A binder at this site had to suit two kinds of surface at once: hydrophobic and aromatic side chains that favor close packing, and neighboring strands carrying both acidic and basic groups, which are costly to bury without a partner. The target was a ribosomal-protein-alanine acetyltransferase from an unclassified Mycoplasma, and the binder was a nanobody. All structures and outcomes here were computed, and none was checked by experiment.

Target sequence: MIKEIAKEKVINIFNIDEIDSPFRKYFCYEEEDILGYFCIDIIYEKIELVNIFVKNEYRNRKIGTFMLKYLIDFARNNNIYNITLEVDENNIYAIKLYEKCGFIKKAIRKNYYNNSDGILMELII

Starting nanobody: QVQLVESGGGLVQAGGSLRLSCAASGFTYSIPIEAWYRQAPGKEREWVAAIIVEAGITKYADSVKGRFTISRDNAKNTVYLQMNSLKPEDTAVYYCYVRGFGRYWGQGTQVTVSA

Folding the sequences together gives this model.
């Protein structure tokens, strides 16, 4: 269902432009096809959720929730202190999803996105 | 506003050394990771070295390991890349990179290593 995959597969399936990082890991949600992915940077006891995406036609099937819960369990099993992320202030759906999973707003980055602020959110494990 | 300013690039003979500097300003939060990337003409930008600021832990790409050293002056909020034993294949634009709440890039500084 959810498993780690190579960056190259994510690029090919989701056509993303991703700058390399020595801390990066990629995970996918797979049924017959890969329907979503997320990627994280792991820095000792800290995780940053870099991106999370579900194909548009598969939204409303709780795939994003499954991937977040998997990430939280992964963090618990790997002695992680916290998970952080940034989200566009206008992405109300994602913000509510993160809050439902226990993330708390911690800071605002002015004009982080072209026409909007970024909200830093954190979940302490 | 956040600014990253690189300096120290230039032309050098193979076997020579250069020291790059990147001064960071305008951050309101602790910077967790600073790194150097480089991009040769017609190639993708590639990671070179990184420092985990809190721990002082450094990482290097295999192609530069043993030749390059990343370091930081916390008082000046400045990261350095000491490049020794330079080779023509090190020729590139070098970019300072900060990862924290998002991604920040400097303007780049040219390093040219002649045979």
């Amino acid at each position: 269902m959810i498993k780690e995959i190579a960056k190259e597969k994510v690029i090919n399936i989701f056509n993303i432009d991703e700058i390399d990082s020595p801390f990066r890991k990629y995970f996918c949600y797979e049924e017959e096809d890969i329907l979503g992915y997320f990627c994280i940077d792991i820095i000792y006891e800290k995780i940053e959720l870099v991106n999370i995406f579900v194909k548009n036609e598969y939204r409303n099937r709780k795939i994003g929730t499954f991937m977040l819960k998997y990430l939280i369990d992964f963090a618990r099993n790997n002695n992680i202190y916290n998970i952080t992320l940034e989200v566009d202030e206008n992405n109300i759906y994602a913000i509510k999803l993160y809050e439902k999973c226990g993330f708390i707003k911690k800071a605002i980055r002015k004009n982080y996105y072209n026409n909007s602020d970024g909200i830093l959110m954190e979940l302490i494990i | 506003q956040v600014q990253l300013v690189e300096s120290g690039g230039g032309l050098v003979q193979a076997g020579g050394s250069l020291r790059l500097s990147c001064a960071a300003s305008g951050f309101t939060y602790s910077i967790p990771i600073e790194a150097w990337y480089r991009q040769a003409p017609g190639k993708e930008r590639e990671w070179v070295a990184a420092i985990i600021v809190e721990a002082g832990i450094t990482k290097y790409a295999d192609s530069v390991k043993g030749r390059f050293t990343i370091s930081r002056d916390n008082a000046k909020n400045t990261v350095y890349l000491q490049m020794n034993s330079l080779k023509p294949e090190d020729t590139a634009v070098y970019y300072c990179y900060v990862r924290g709440f998002g991604r920040y890039w400097g303007q780049g500084t040219q390093v040219t290593v002649s045979a």

Numbering runs sequentially along each chain, without an antibody scheme. At the start, the binder's framework lay against the target loop from Ile19 to Pro22, CDR1 and CDR2 covered the target's Phe23, Ile43 and Tyr44, and CDR3 reached across the strands. Each trial was compared with the best design up to that point, called the reference. Replaced residues always belong to the binder, and the partners they touch belong to the target.

The first trial put tryptophan in place of Glu54, tyrosine in place of Ile57 and isoleucine in place of Lys59, all in CDR2. The old residues had grazed Lys46, packed against Tyr44 and rested on Phe23, respectively. With these replacements made, binding would probably be about the same, so the reference stayed. Trp54 reached Tyr44, but Tyr57 hardly met it, and Ile59 shifted to Pro22. Contacts seemed to have been traded with no net gain.

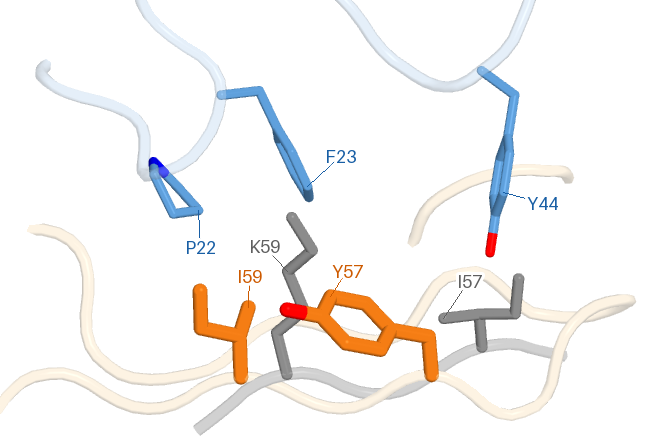
Isoleucine in place of Lys59 and tyrosine in place of Ile57 near the target's Pro22, Phe23 and Tyr44, with old side chains gray, new ones orange and target residues blue. Only one of the repeated predictions is pictured each time, with dashes for its possible hydrogen bonds; only those that persist from model to model count as bonds in the text.

Trial 2 put lysine in place of Arg99 and glutamate in place of Tyr104, both in CDR3. Arg99 had formed salt bridges with Asp41 and Glu48 while sitting near the like-charged Arg24, and Tyr104 had packed and hydrogen-bonded against Arg109. The variant was predicted to keep roughly the reference's affinity and was not adopted. Lys99 only packed against Glu48, while Glu104 paired with Arg109. The new salt bridge and relief from Arg24 may have offset the losses.

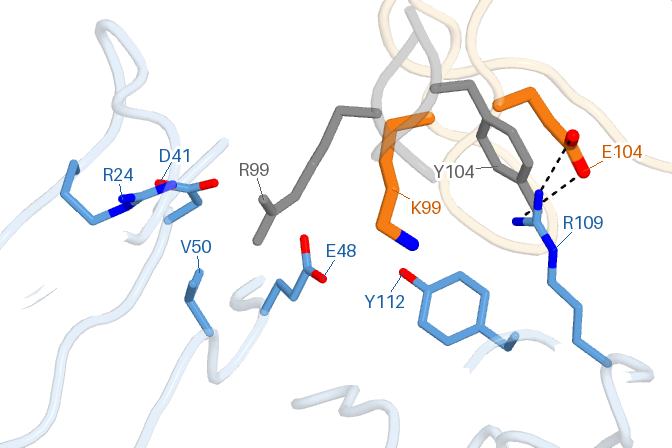
Lysine in place of Arg99 and glutamate in place of Tyr104, with the target's Arg24, Asp41, Glu48 and Arg109.

Trial 3 put phenylalanine in place of Tyr29, a CDR1 residue with no lasting contact, and tyrosine in place of Arg99, the partner of Asp41 and Glu48. Basically, the pair pushed predicted binding far upward, and this became the reference. Phe29 still had no steady partner, but Tyr99 packed against Ile43, Lys46 and Glu48 and hydrogen-bonded to Thr84. The binder's Glu54 also settled onto Tyr44. A ring with a polar tip plausibly suited this mixed patch better than a positive charge, although neither replacement was tested alone.

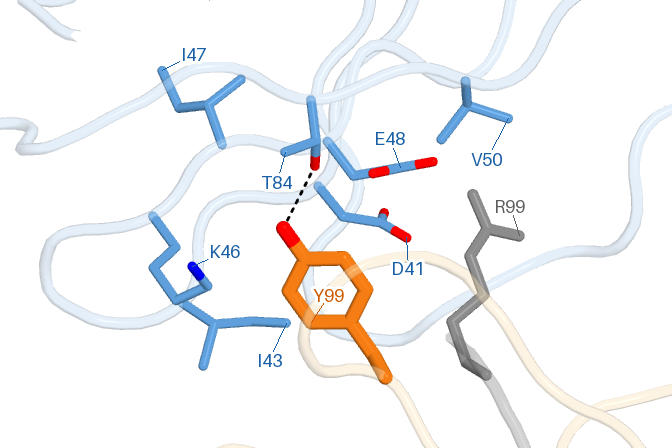
Tyrosine in place of Arg99, among the target's Ile43, Lys46, Glu48 and Thr84.

Trial 4 put serine in place of Glu54 and histidine in place of Arg103. Glu54 had lain on Tyr44, close to the like-charged Glu45. Arg103, in CDR3, had made salt bridges with Glu48 and Glu86, plus backbone hydrogen bonds involving Glu86 and Arg109. The model expected binding to fall sharply, and the pair was dropped. No reliable pose emerged. Shorter, mostly neutral histidine may have been unable to span both acids, with nothing in this design to compensate.

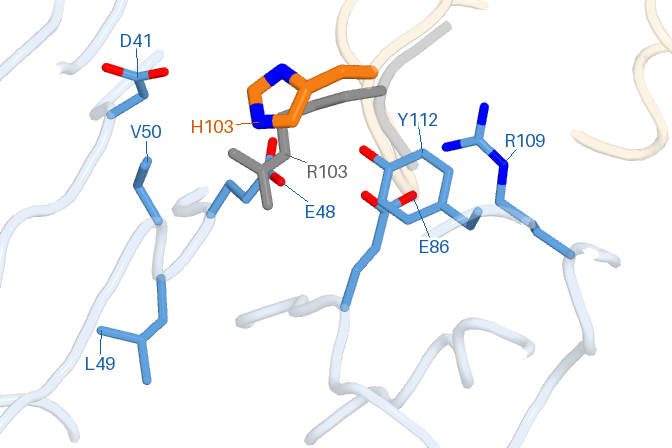
Histidine in place of Arg103, near the target's Glu48, Glu86 and Arg109.

Trial 5 put tryptophan in place of Ile52, which had packed against Phe23 and Tyr44 from CDR2, and isoleucine in place of the doubly salt-bridged Arg103. The change hurt predicted binding badly and was discarded. The model could not place the binder with confidence. Crowding by tryptophan and a nonpolar group facing two carboxylates were both possible causes.

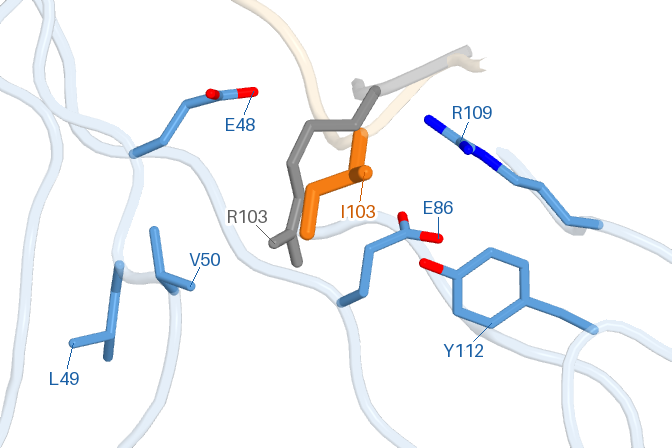
Isoleucine in place of Arg103, near the target's Glu48 and Glu86.

Trial 6 put aspartate in place of Pro32 and methionine in place of Glu34 in CDR1, with alanine in place of Gly102 in CDR3. Pro32 had brushed Ile43 and Lys46, Glu34 had no regular partner, and Gly102 had skimmed Glu86, Arg109 and Leu120. With these three, modelled binding weakened greatly, and none was kept. There was no dependable pose, and such light original contacts did not explain the loss.

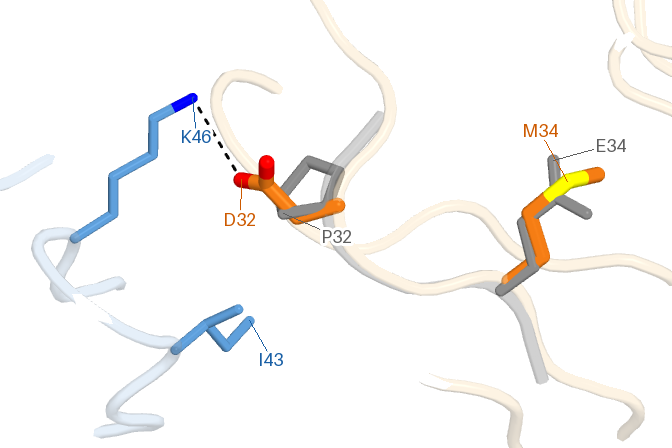
Aspartate in place of Pro32 and methionine in place of Glu34, with the target's Ile43 and Lys46.

Trial 7 put glycine in place of Ala55, glutamine in place of Tyr99 and lysine in place of Arg103. Ala55, in CDR2, had held Tyr44 by packing and a backbone hydrogen bond, Tyr99 had stretched from Ile43 to Thr84, and Arg103 had bridged the two glutamates. Binding would probably be compromised by this set, so the reference stood. Gly55 let go of Tyr44, and Gln99 turned to hydrogen bonds with Asp41 and Glu48. Lys103 kept both salt bridges without the backbone bonds. Preserving charge was apparently not enough when packing was lost elsewhere.

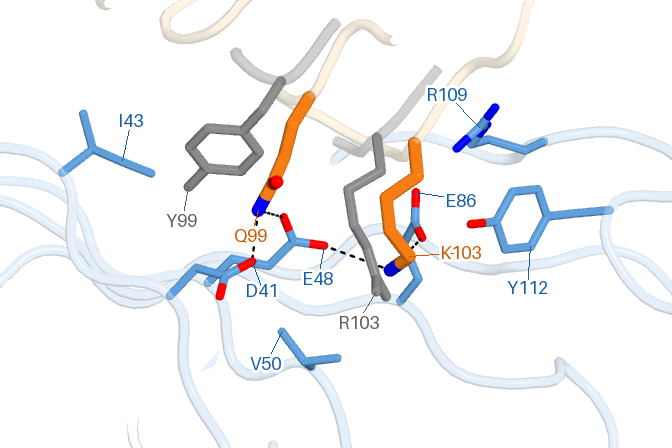
Lysine in place of Arg103 and glutamine in place of Tyr99, with the target's Asp41, Ile43, Glu48 and Glu86.

Trial 8 put alanine in place of the lightly touching Gly102 and histidine in place of Arg103, which had engaged Glu48, Glu86 and Arg109. The variant was predicted to lose much of its affinity and was set aside. No convincing complex formed. As in trial 4, uncompensated loss of the arginine's salt bridges was a possible cause.

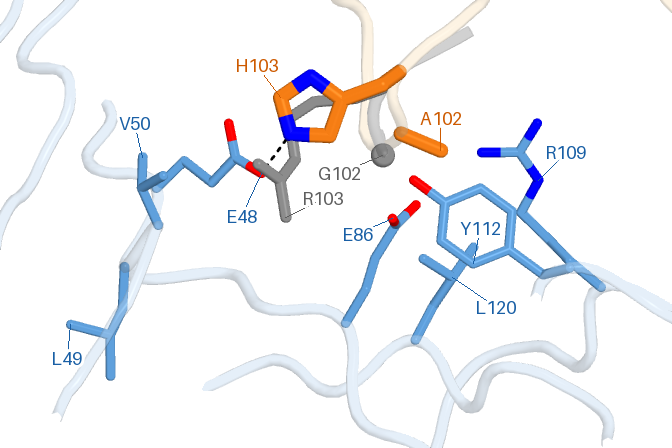
Histidine in place of Arg103 and alanine in place of Gly102, with the target's Glu48, Glu86, Arg109 and Leu120.

Trial 9 put tryptophan in place of Arg103, between the glutamates, and arginine in place of Tyr104, which had rested on Arg109. Basically, this drove predicted binding far downward, leaving the reference unchanged. The pose was again uncertain. Moving the positive charge along by one residue may have taken it from the acids and confronted it with Arg109.

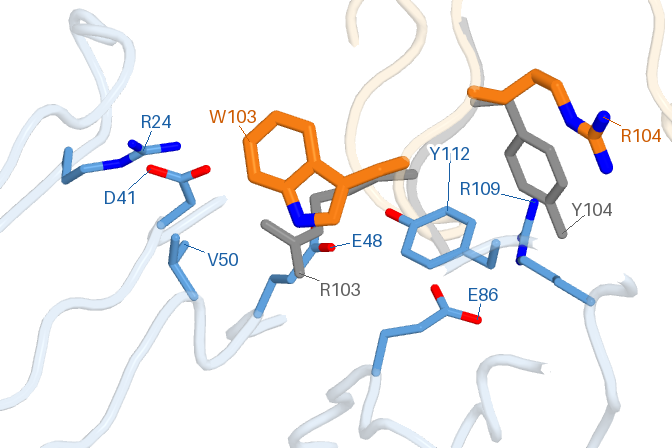
Tryptophan in place of Arg103 and arginine in place of Tyr104, with the target's Glu48, Glu86 and Arg109.

Trial 10 put serine in place of Glu54, serine in place of Gly100 and alanine in place of Gly102. Glu54 had packed against Tyr44, while the CDR3 glycines had only brushed the target, Gly100 at Lys46 and Gly102 around Leu120. The model expected binding to fall, and the set was not retained. Ser54 and Ala102 touched only lightly, and Ser100 had no steady partner. The binder's Phe29 gained Ala107 and its Phe101 gained Met121, but its Tyr99 left Lys46 and its Arg103 lost both links to Glu86. CDR3 may have shifted at the arginine's expense.

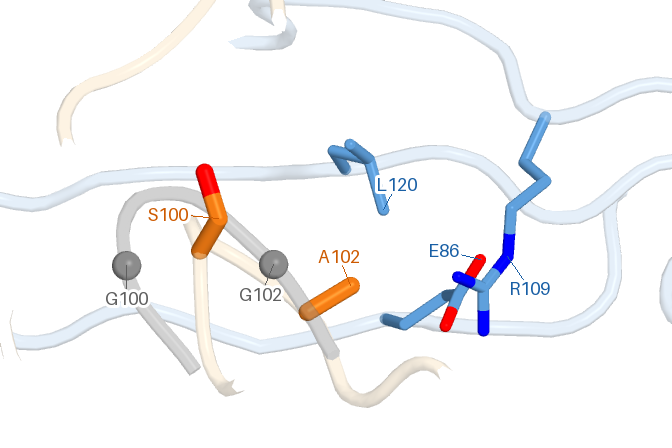
Alanine in place of Gly102 and serine in place of Gly100, with the target's Glu86, Arg109 and Leu120.

Trial 11 put aspartate in place of Pro32, serine in place of Glu54 and histidine in place of Arg103. The old residues had grazed Ile43 and Lys46, packed against Tyr44, and bridged Glu48 and Glu86, respectively. The change helped predicted binding, and all three were carried forward. Asp32 formed a salt bridge with Lys46, which the binder's Tyr99 no longer touched. His103 packed and hydrogen-bonded against Glu48 and kept the backbone bond with Arg109, while Ser54 only skimmed Tyr44. The binder's Phe29 also reached Ala107, and its Trp47 added Asp20 and Ser21.

This design differed from trial 4 only by Asp32, so the aspartate made the difference here, probably by supplying another anchor. It had not been sufficient in the combination of trial 6.

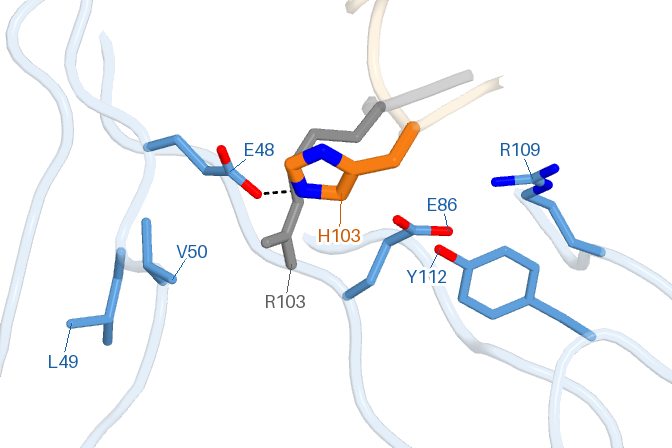
Histidine in place of Arg103, beside the target's Glu48, Glu86 and Arg109.

Trial 12 put phenylalanine in place of Ile33, valine in place of Tyr99 and tyrosine in place of Phe101. Ile33, in CDR1, had covered Phe23 and Ile43, and Tyr99 had touched Ile43, Glu48 and Thr84. Phe101, in CDR3, had spread over Thr84, Lys106, Leu120, Met121 and Glu122. With this set, computed binding weakened severely, and it was dropped. Phe33 kept the same partners, and Tyr101 gave up Met121 while hydrogen-bonding to Glu122. Val99 reached only Ile43, making its short side chain a likely contributor. The binder's Phe29 and Trp47 also lost their recent gains.

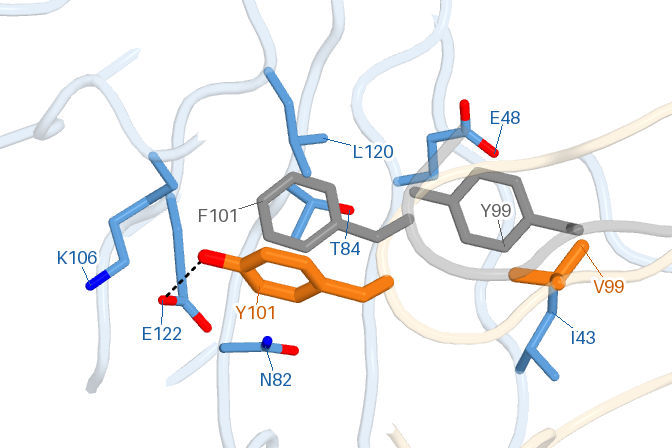
Tyrosine in place of Phe101 and valine in place of Tyr99, with the target's Ile43, Thr84, Leu120 and Glu122.

Trial 13 put serine in place of Gly100, now without a steady contact, and alanine in place of Gly102, still skimming Glu86, Arg109 and Leu120. Binding would probably be improved by this pair, which entered the reference. Ser100 remained without a partner, but Ala102 packed against Arg109 and Leu120. Its methyl group may have filled a small gap, and removing two glycines may have steadied the loop. Trial 10 had included the same pair and fared worse, so the benefit seemed to depend on having Asp32, His103 or both.

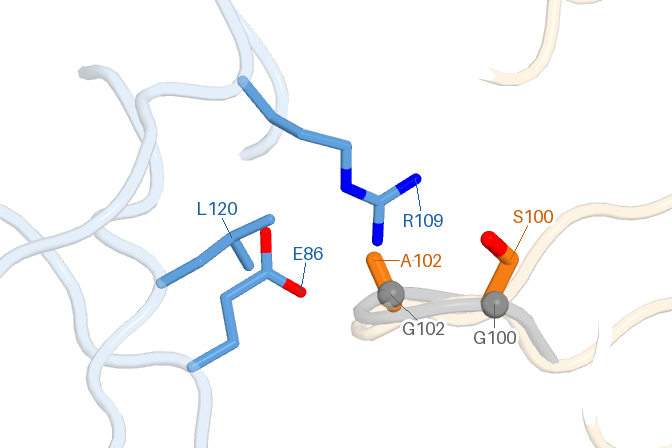
Alanine in place of Gly102 and serine in place of Gly100, near the target's Arg109 and Leu120.

Trial 14 put glutamate in place of Asp32, the salt-bridge partner of Lys46, and glutamine in place of Tyr99, which had packed against Ile43 and Glu48 and bonded to Thr84. The variant was predicted to lose a great deal of affinity and was not kept. Glu32 touched Lys46 without the salt bridge, and Gln99 retained Ile43 and bonded to Glu48 but missed Thr84. Side-chain length and shape seemed to matter as much as polarity.

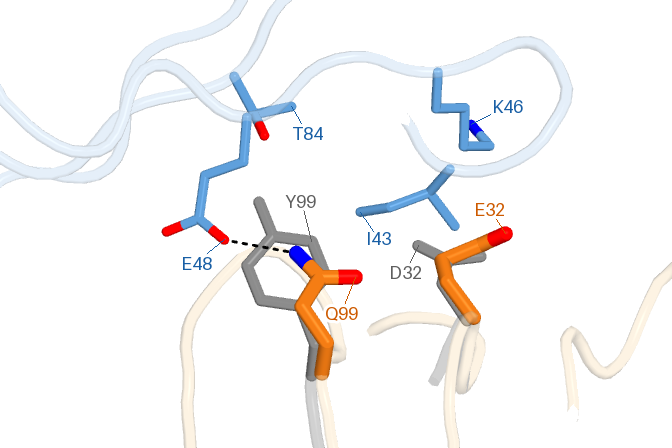
Glutamine in place of Tyr99 and glutamate in place of Asp32, with the target's Ile43, Lys46, Glu48 and Thr84.

Trial 15 put tyrosine in place of Ser54, at the edge of Tyr44, and arginine in place of Tyr99, the link to Thr84. Basically, predicted binding went steeply downward, and the reference held. Tyr54 packed against Tyr44, while Arg99 restored the salt bridges with Asp41 and Glu48 and touched Ile43. As trial 3 had suggested, those bridges were probably a poor substitute for the ring and its bond to Thr84.

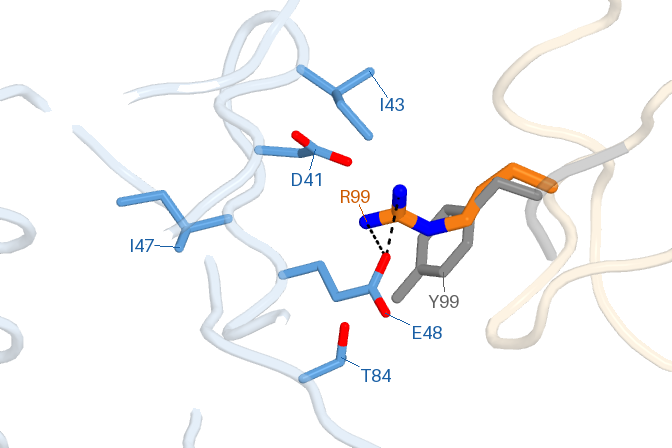
Arginine in place of Tyr99, with the target's Asp41, Ile43, Glu48 and Thr84.

Trial 16 put leucine in place of Ile33, tryptophan in place of Tyr99 and isoleucine in place of Tyr104. The old residues had lain on Phe23 and Ile43, linked Ile43 and Glu48 with Thr84, and packed against Arg109, respectively. The model expected binding to fall a long way, so none was adopted. Leu33 kept its partners, but Ile104 scarcely reached Arg109. Trp99 covered Ile43, Lys46 and Glu48, bonding to Glu48 instead of Thr84. An aromatic ring alone was perhaps insufficient, though the other replacements could have contributed.

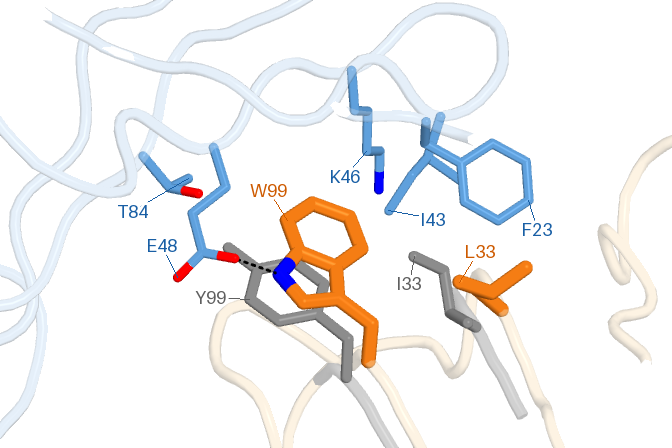
Tryptophan in place of Tyr99 and leucine in place of Ile33, with the target's Phe23, Ile43, Glu48 and Thr84.

Trial 17 put leucine in place of Ala50 and glycine in place of Ala55, CDR2 residues that had packed against Phe23 and Tyr44, respectively. The change hurt modelled binding heavily and was discarded. Leu50 touched both Pro22 and Phe23, but the binder's Lys59 lost them, and its Ile52 moved from Ile43 to Tyr44. Gly55 released Tyr44, as in trial 7. Leucine may have crowded its neighbors while glycine removed a useful methyl group.

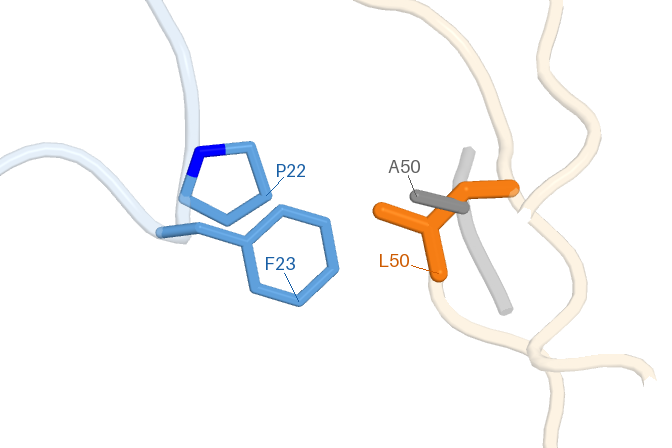
Leucine in place of Ala50, against the target's Pro22 and Phe23.

The best design overall came from trial 13, with a confidently modelled interface and predicted binding far better than at the start. It carried the replacements Phe29, Asp32, Ser54, Tyr99, Ser100, Ala102 and His103.

Final nanobody: QVQLVESGGGLVQAGGSLRLSCAASGFTFSIDIEAWYRQAPGKEREWVAAIIVSAGITKYADSVKGRFTISRDNAKNTVYLQMNSLKPEDTAVYYCYVYSFAHYWGQGTQVTVSA

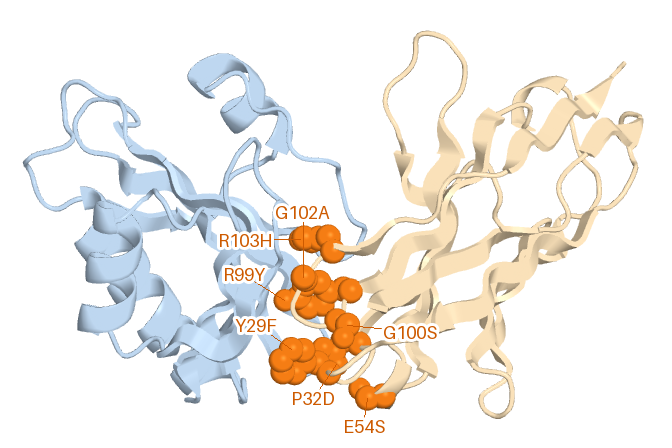
The whole final complex, with the target pale blue, the binder pale orange and side chains that differ from the start as orange spheres.

For this target, the predictions favored tyrosine at binder position 99, packing against Ile43 and Glu48 and hydrogen-bonding to Thr84. Every variant that replaced it did worse, though always with other changes present. They also favored a short acid at binder position 32, paired with Lys46. Binder position 103 called for a polar partner for Glu48: arginine in the earlier designs, or histidine when accompanied by Asp32. In that later setting, the binder's Ser100 and Ala102 were favored together.

The rest of the preferred interface was mostly packing. The binder's Phe101 and Tyr104 covered the strands around Leu120 and Arg109. Its Ile33, Ala50, Ile52, Ala55 and Lys59 fitted around Phe23, Ile43 and Tyr44, and its framework Tyr37, Trp47 and Trp105 held the loop from Ile19 to Pro22. On evidence from combined replacements, the predictions argued against extra bulk at binder positions 50 and 52, glycine at 55, hydrophobic side chains at 103, and a positive charge at 104, facing the target's Arg109.